Designing a nanobody against a Saccharibacter floricola immunity protein

The target is the contact-dependent growth inhibition system immunity protein of Saccharibacter floricola, or possibly one domain of it.

Target sequence: MSKKFEEMKEFLDVYFCMDYDLFGENVDEIVKCYVYDAEENDIFRLSNELHTYLNDNSDDKNDILFNSIFDIHYCYKNYYINSGEFLRNVLGKLIFYRDQRLQEEVDAKKT

Starting nanobody, numbered sequentially along the chain: QVQLQESGGGLVQAGGSLRLSCAASGNVSIIYVMGWYRQAPGKEREFVAAILDEDHIKYADSVKGRFTISRDNAKNTVYLQMNSLKPEDTAVYYCASNLREYWGQGTQVTVSS

Backbone model:
Amino acid sequence: MSKKFEEMKEFLDVYFCMDYDLFGENVDEIVKCYVYDAEENDIFRLSNELHTYLNDNSDDKNDILFNSIFDIHYCYKNYYINSGEFLRNVLGKLIFYRDQRLQEEVDAKKT
Amino acid sequence: QVQLQESGGGLVQAGGSLRLSCAASGNVSIIYVMGWYRQAPGKEREFVAAILDEDHIKYADSVKGRFTISRDNAKNTVYLQMNSLKPEDTAVYYCASNLREYWGQGTQVTVSS
Repeated sequence: MSKKFEEMKEFLDVYFCMDYDLFGENVDEIVKCYVYDAEENDIFRLSNELHTYLNDNSDDKNDILFNSIFDIHYCYKNYYINSGEFLRNVLGKLIFYRDQRLQEEVDAKKT
Repeated sequence: QVQLQESGGGLVQAGGSLRLSCAASGNVSIIYVMGWYRQAPGKEREFVAAILDEDHIKYADSVKGRFTISRDNAKNTVYLQMNSLKPEDTAVYYCASNLREYWGQGTQVTVSS
């Protein structure tokens, strides 16, 4: 009955589900797809949850904890050493693409 | 938390070059994106460049082809190589990280004609 990490749970359940290839072939494309479809406030809340989770669970061997909290269908271990590295890759791309989208919106309004 | 320290600013003639550095310290494990912004007198702060990794780099249109951002993760340091400098590049340059949440104090770059 934990309400912790609800944004992460929803994000992983939707974008890293069995049909994740609908959003992209890899983490980069999937995360970009999310960012350009999501509301700004949702991206902010997800990013903050990821920061909190990764800060609290910095041990690279936390795959047991990760899989106890999240029901993820994407097999991240095929491409990443552990869930920590997978999530750090996700978070870095969230930050990068969010900033890119914001800057494009700013630039569009100047024209 | 995170501290950012810029260095490398100064006075340079138009057409010249400068290399800015930004060293991160503190809880560096939470730093993913690093970037540069600049603010000229009387103007709003504007984006210059950002880097996540070698495959994820973005530049403002006004600096493309002249500026190069790079990163040394072993030193937790980001660099801005500025070539072909113009007087309109004159500004205080700020290092920033992660959705513009952490900022350095800034370093002055002055390009004389």

All structures and effects on binding described here are computed predictions, not measurements.

Candidate 1. The first replacement is H56N, in the nanobody's CDR2 loop, where His56 hydrogen-bonds to target Asp28 and rests against target Phe96. Predicted binding is reduced, and the starting sequence remains the working design. No reliable pose emerges. Asparagine can form hydrogen bonds, but it may lack the reach and flat ring needed to serve both partners.

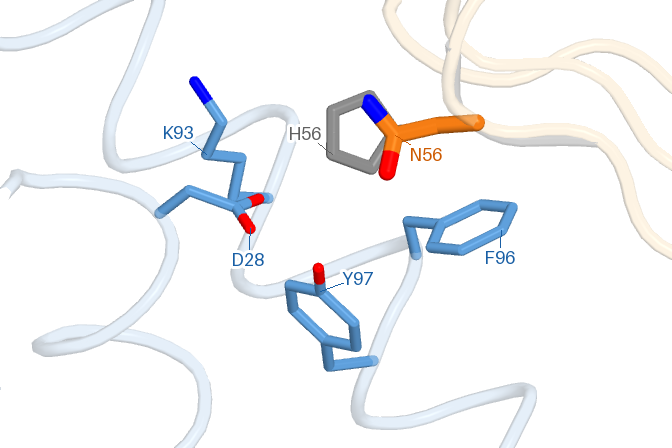
H56N overlaid on the starting pose near target Asp28, Phe96 and Tyr97, with the old side chain gray, the new one orange and target residues blue. Here and below, any dashes link polar atoms that lie close in one sampled model; only those that persist from model to model count as bonds in the text.

Candidate 2. K58N changes a CDR2 lysine that lies against target Gln100. Predicted affinity increases, and this candidate becomes the working design. Asn58 contacts target Phe96, while the binder's His56 gains packing and a hydrogen bond with target Tyr97. The shorter, neutral side chain may let the loop settle closer, apparently outweighing a new like-charge approach between binder Asp61 and target Asp107.

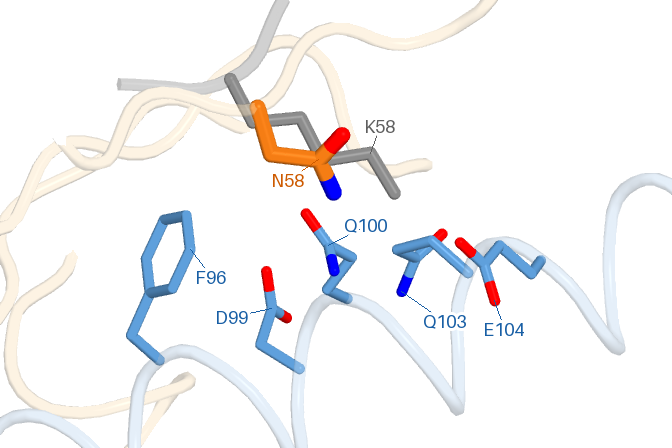
K58N with target Phe96, Asp99, Gln100 and Gln103.

Candidate 3. Leu52, also in CDR2, sits against target Gly92, Lys93 and Phe96, and here it undergoes the replacement L52Q. This is predicted to weaken binding greatly, so leucine stays. The complex cannot be modelled with confidence. A polar amide is probably a poor substitute for a hydrocarbon covering a glycine and an aromatic ring.

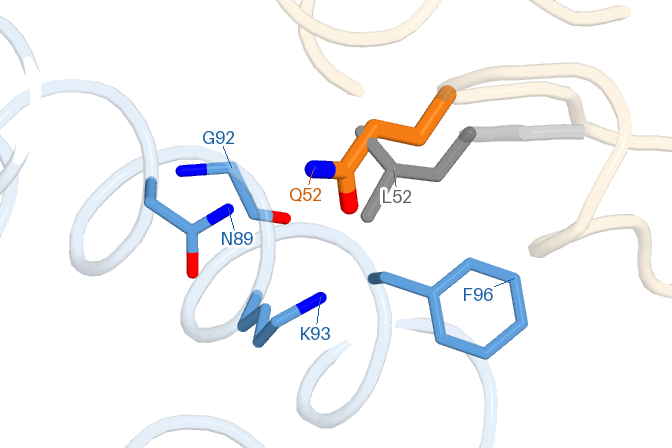
L52Q with target Asn89, Gly92, Lys93 and Phe96.

Candidate 4. Y32F removes the hydroxyl from a CDR1 tyrosine that touches target His51, Arg88, Leu91, Gly92 and Ile95. Predicted binding is essentially unchanged, and the working design keeps tyrosine. Phe32 loses the His51 contact but retains the others, suggesting that the ring supplies most of the packing in this setting.

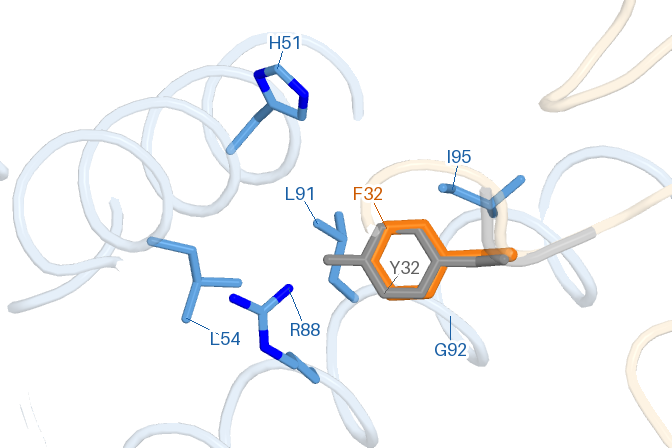
Y32F with target His51, Arg88, Leu91, Gly92 and Ile95.

Candidate 5. Y32R puts arginine in place of the same tyrosine, whose contacts run from target Arg88 to Ile95 and include His51. The replacement is predicted to be strongly deleterious and is dropped. There is no dependable pose to inspect, but a flexible cation seems ill suited to a partly hydrophobic patch bordered by the target's own Arg88.

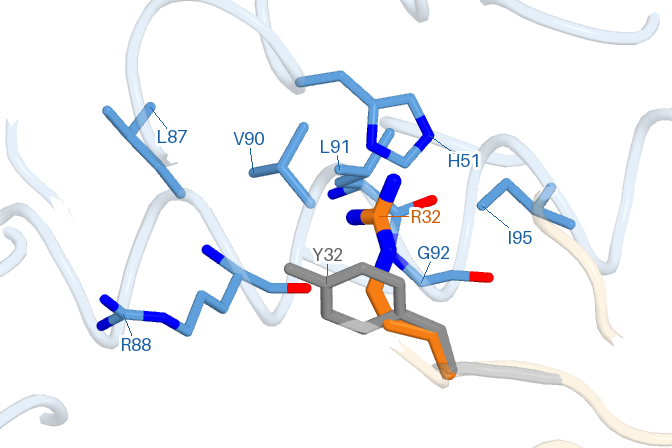
Y32R overlaid on the working design's pose near target His51, Arg88, Leu91 and Ile95.

Candidate 6. Next in CDR1 comes V33W, at a valine nestled against target Ile95 and Phe96. Predicted affinity decreases sharply, and valine is retained. The candidate has no convincing bound arrangement. Tryptophan is hydrophobic too, but its double ring probably needs more room than this site offers.

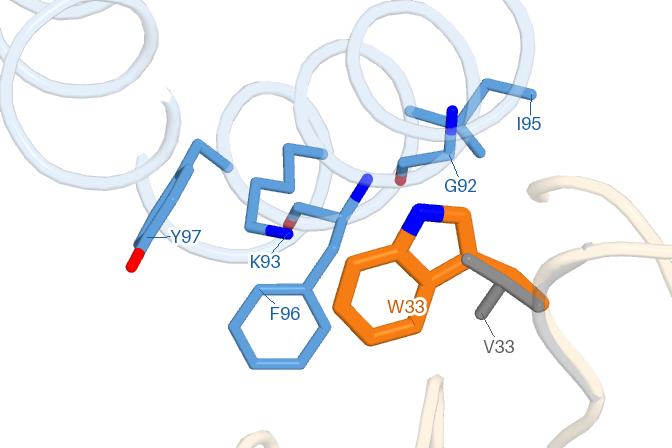
V33W overlaid on the working design's pose near target Gly92, Ile95 and Phe96.

Candidate 7. H56F returns to the CDR2 histidine, which now hydrogen-bonds to target Asp28 and Tyr97 and packs against both of them and Phe96. Predicted binding is greatly reduced, so His56 stays. The pose is uncertain. Phenylalanine offers a ring but cannot make either hydrogen bond; together with H56N, this suggests that the site needs both ring shape and polarity.

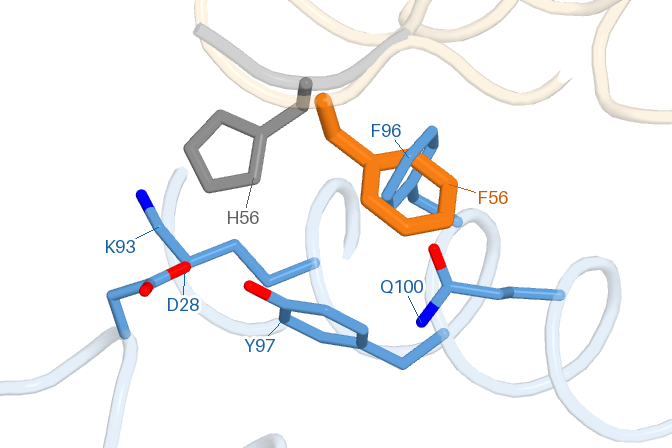
H56F overlaid on the working design's pose near target Asp28, Phe96 and Tyr97.

Candidate 8. V33F places a single aromatic ring where the binder's valine meets target Ile95 and Phe96. It is predicted to weaken binding severely and is not kept. No trustworthy pose results. As with tryptophan, crowding is the likely cause.

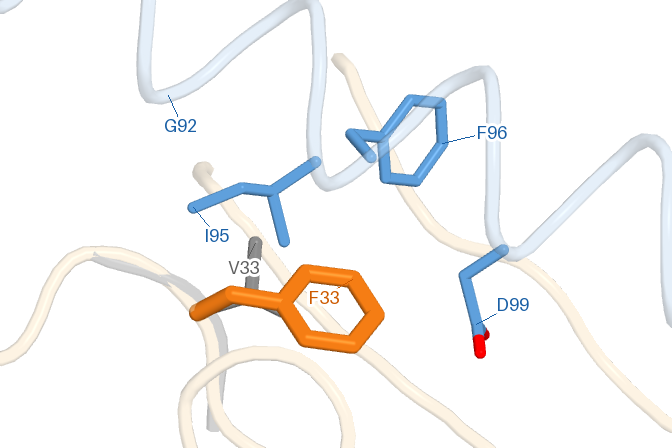
V33F with target Gly92, Ile95, Phe96 and Asp99.

Candidate 9. In CDR3, E101Y replaces a glutamate that only grazes target His51. Predicted affinity decreases steeply, and the working design keeps Glu101. The candidate yields no reliable pose, and so faint an original contact does not explain so large an effect.

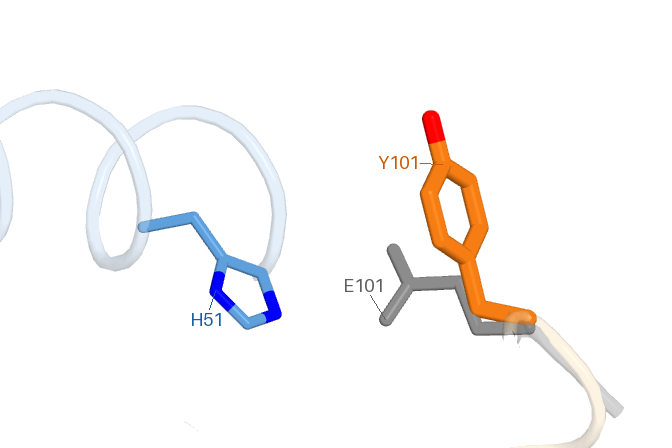
E101Y overlaid on the working design's pose near target His51.

Candidate 10. A50R lengthens a CDR2 alanine that makes only marginal contact with target Phe96 and Asp99. The replacement is predicted to be beneficial and joins K58N in the working design. Arg50 packs against both residues and forms a salt bridge with Asp99. The binder's Asn58 also gains a hydrogen bond to target Gln100, and binder Asp61 no longer lies close to target Asp107. Arginine probably fills spare space while bringing a positive charge to an acidic partner.

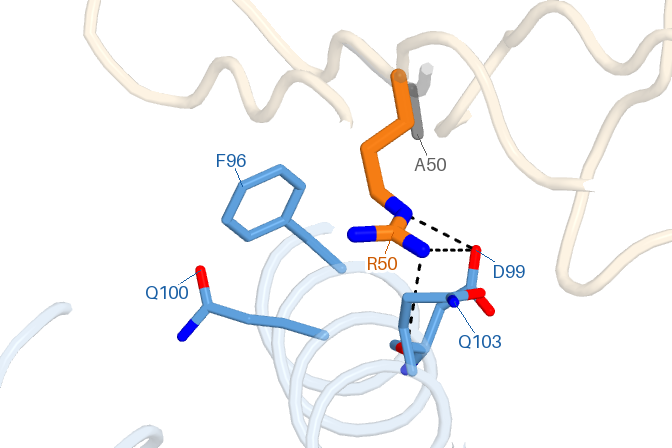
A50R with target Phe96, Asp99, Gln100 and Gln103.

Candidate 11. L52I exchanges the CDR2 leucine covering target Gly92, Lys93 and Phe96 for its isomer. Predicted binding is greatly reduced, and Leu52 remains. No well-defined complex emerges. Isoleucine is similarly hydrophobic but branches nearer the backbone, so this result and L52Q together suggest a need for leucine's particular shape as well as its nonpolar surface.

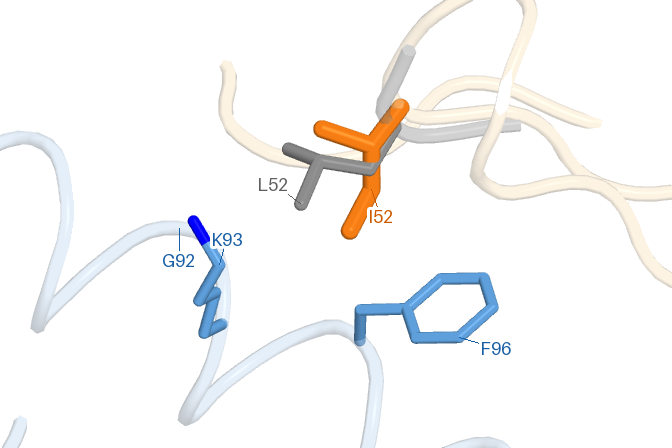
L52I overlaid on the working design's pose near target Gly92, Lys93 and Phe96.

Candidate 12. N98F changes a CDR3 asparagine that just brushes target Ile95. The replacement is predicted to be roughly neutral and is not carried forward. Phe98 packs against target His51 and Ile95, and the binder's Leu99 gains target Phe44 and Ser47 while losing Asp99. However, binder Arg50 loses its salt bridge, His56 loses its packing on target Tyr97, and binder Arg100 approaches the like-charged target Arg98. The gains and losses appear to cancel.

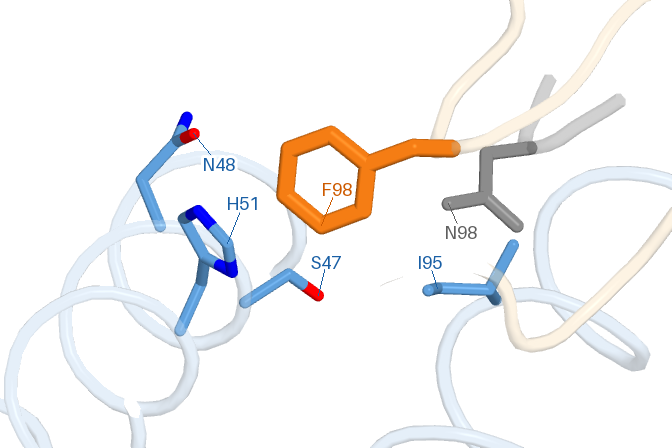
N98F with target Ser47, Asn48, His51 and Ile95.

Candidate 13. N98K puts lysine at the same binder position, where asparagine lightly touches target Ile95. Predicted affinity decreases greatly, so Asn98 stays. A confident pose is lacking. Since bulky phenylalanine is tolerated here, the difficulty is more plausibly a charge beside a hydrophobic residue than size alone.

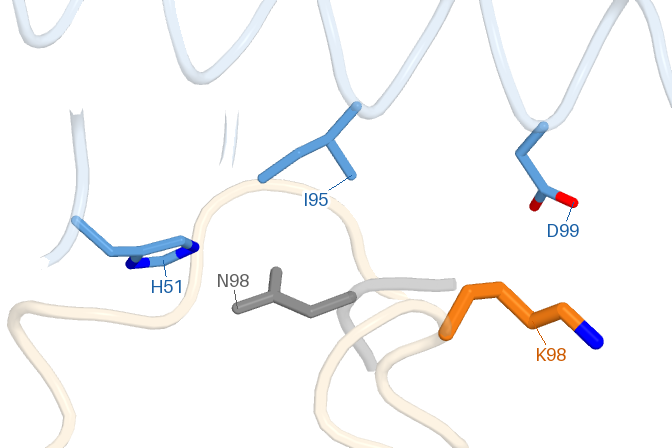
N98K overlaid on the working design's pose near target His51, Ile95 and Asp99.

Candidate 14. Y32R is now made with Arg50 present, while the binder's Tyr32 still contacts target His51, Arg88, Leu91, Gly92 and Ile95. It is again predicted to be strongly deleterious and is set aside. The pose is unreliable here too, consistent with a patch that suits a positive charge poorly in either background.

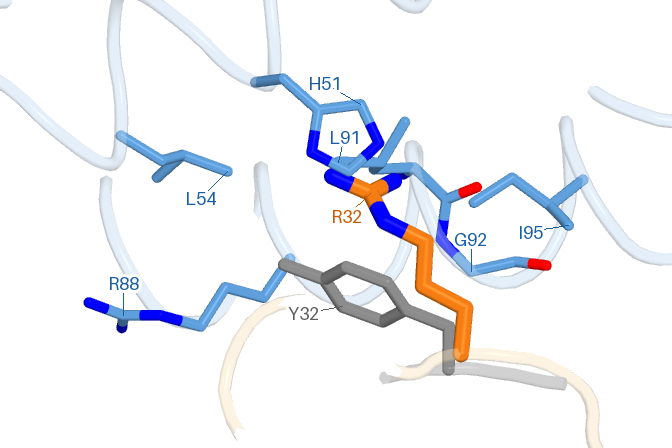
Y32R overlaid on the working design's pose near target His51, Arg88, Leu91 and Ile95.

Candidate 15. N58E introduces an acid where the binder's Asn58 packs against target Phe96 and Gln100 and hydrogen-bonds to the latter. This is predicted to weaken binding, and asparagine is kept. Glu58 still touches Gln100 but loses the hydrogen bond and the Phe96 contact. Like the original lysine, it is longer than asparagine and charged, so a short, neutral side chain seems to fit better.

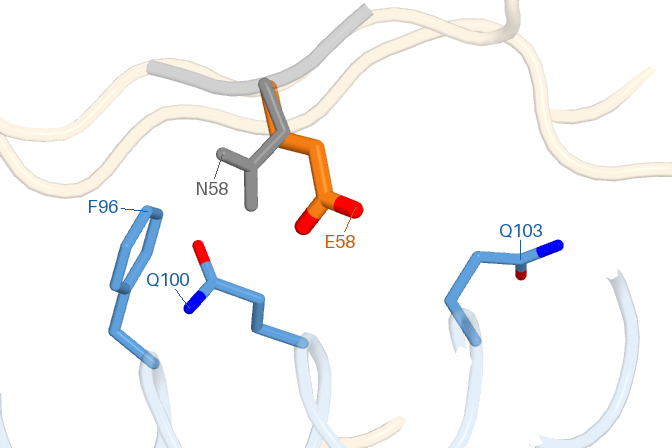
N58E with target Phe96, Gln100 and Gln103.

Candidate 16. Y32F is also made in the Arg50 background, removing the hydroxyl from the tyrosine that meets target His51, Arg88, Leu91, Gly92 and Ile95. Predicted binding is greatly reduced, so Tyr32 stays. No dependable pose is found, although the same replacement is neutral in candidate 4. The contacts do not explain the difference, which warns against assuming that a replacement tolerated in one background transfers to another.

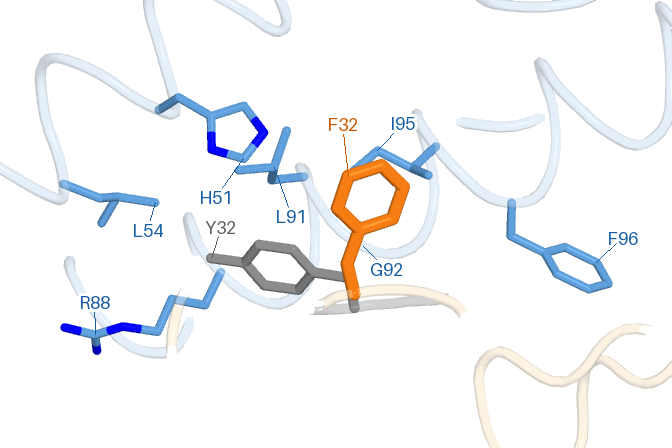
Y32F with target His51, Arg88, Leu91, Gly92, Ile95 and Phe96.

The best design overall is candidate 10, carrying A50R and K58N. Its predicted binding is greatly improved over the start, though its modelled interface is only moderately confident.

Final sequence: QVQLQESGGGLVQAGGSLRLSCAASGNVSIIYVMGWYRQAPGKEREFVARILDEDHINYADSVKGRFTISRDNAKNTVYLQMNSLKPEDTAVYYCASNLREYWGQGTQVTVSS

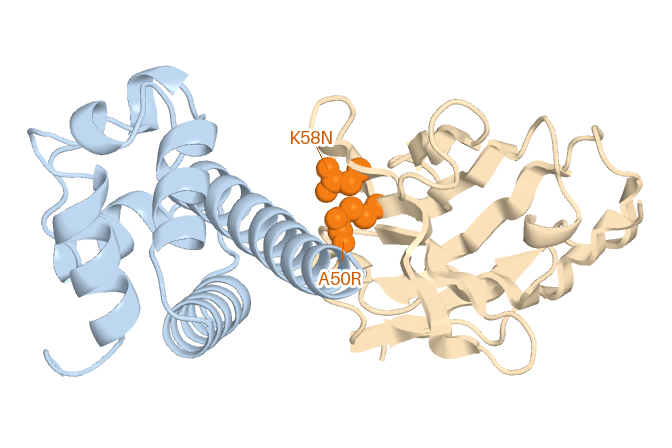
The whole final complex, with the target pale blue, the binder pale orange and the side chains that differ from the start as orange spheres.

The predictions favor a binder that covers the target's helical stretch from Arg88 to Gln103, with closely fitted hydrophobic groups around Gly92, Ile95 and Phe96. On the nanobody, that means tyrosine at position 32, a small nonpolar valine at 33 and leucine at 52. Binder Leu99 adds packing on target Ile95 and Arg98, and framework Phe47 meets target Gln103, though neither binder position is varied here.

Around this core, the predictions favor well-matched polar partners. Target Asp99 takes salt bridges from binder Arg50 and Arg100 and a hydrogen bond from framework Tyr37. The polar ring of binder His56 serves target Asp28 and Tyr97, and the short amide of binder Asn58 serves target Gln100.

They disfavor aromatic bulk at binder position 33, positive charge at 32 or 98, long charged side chains at 58, and tyrosine at 101. Even conservative replacements at 32, 52 and 56 can lower predicted affinity, so these positions are best left as they are.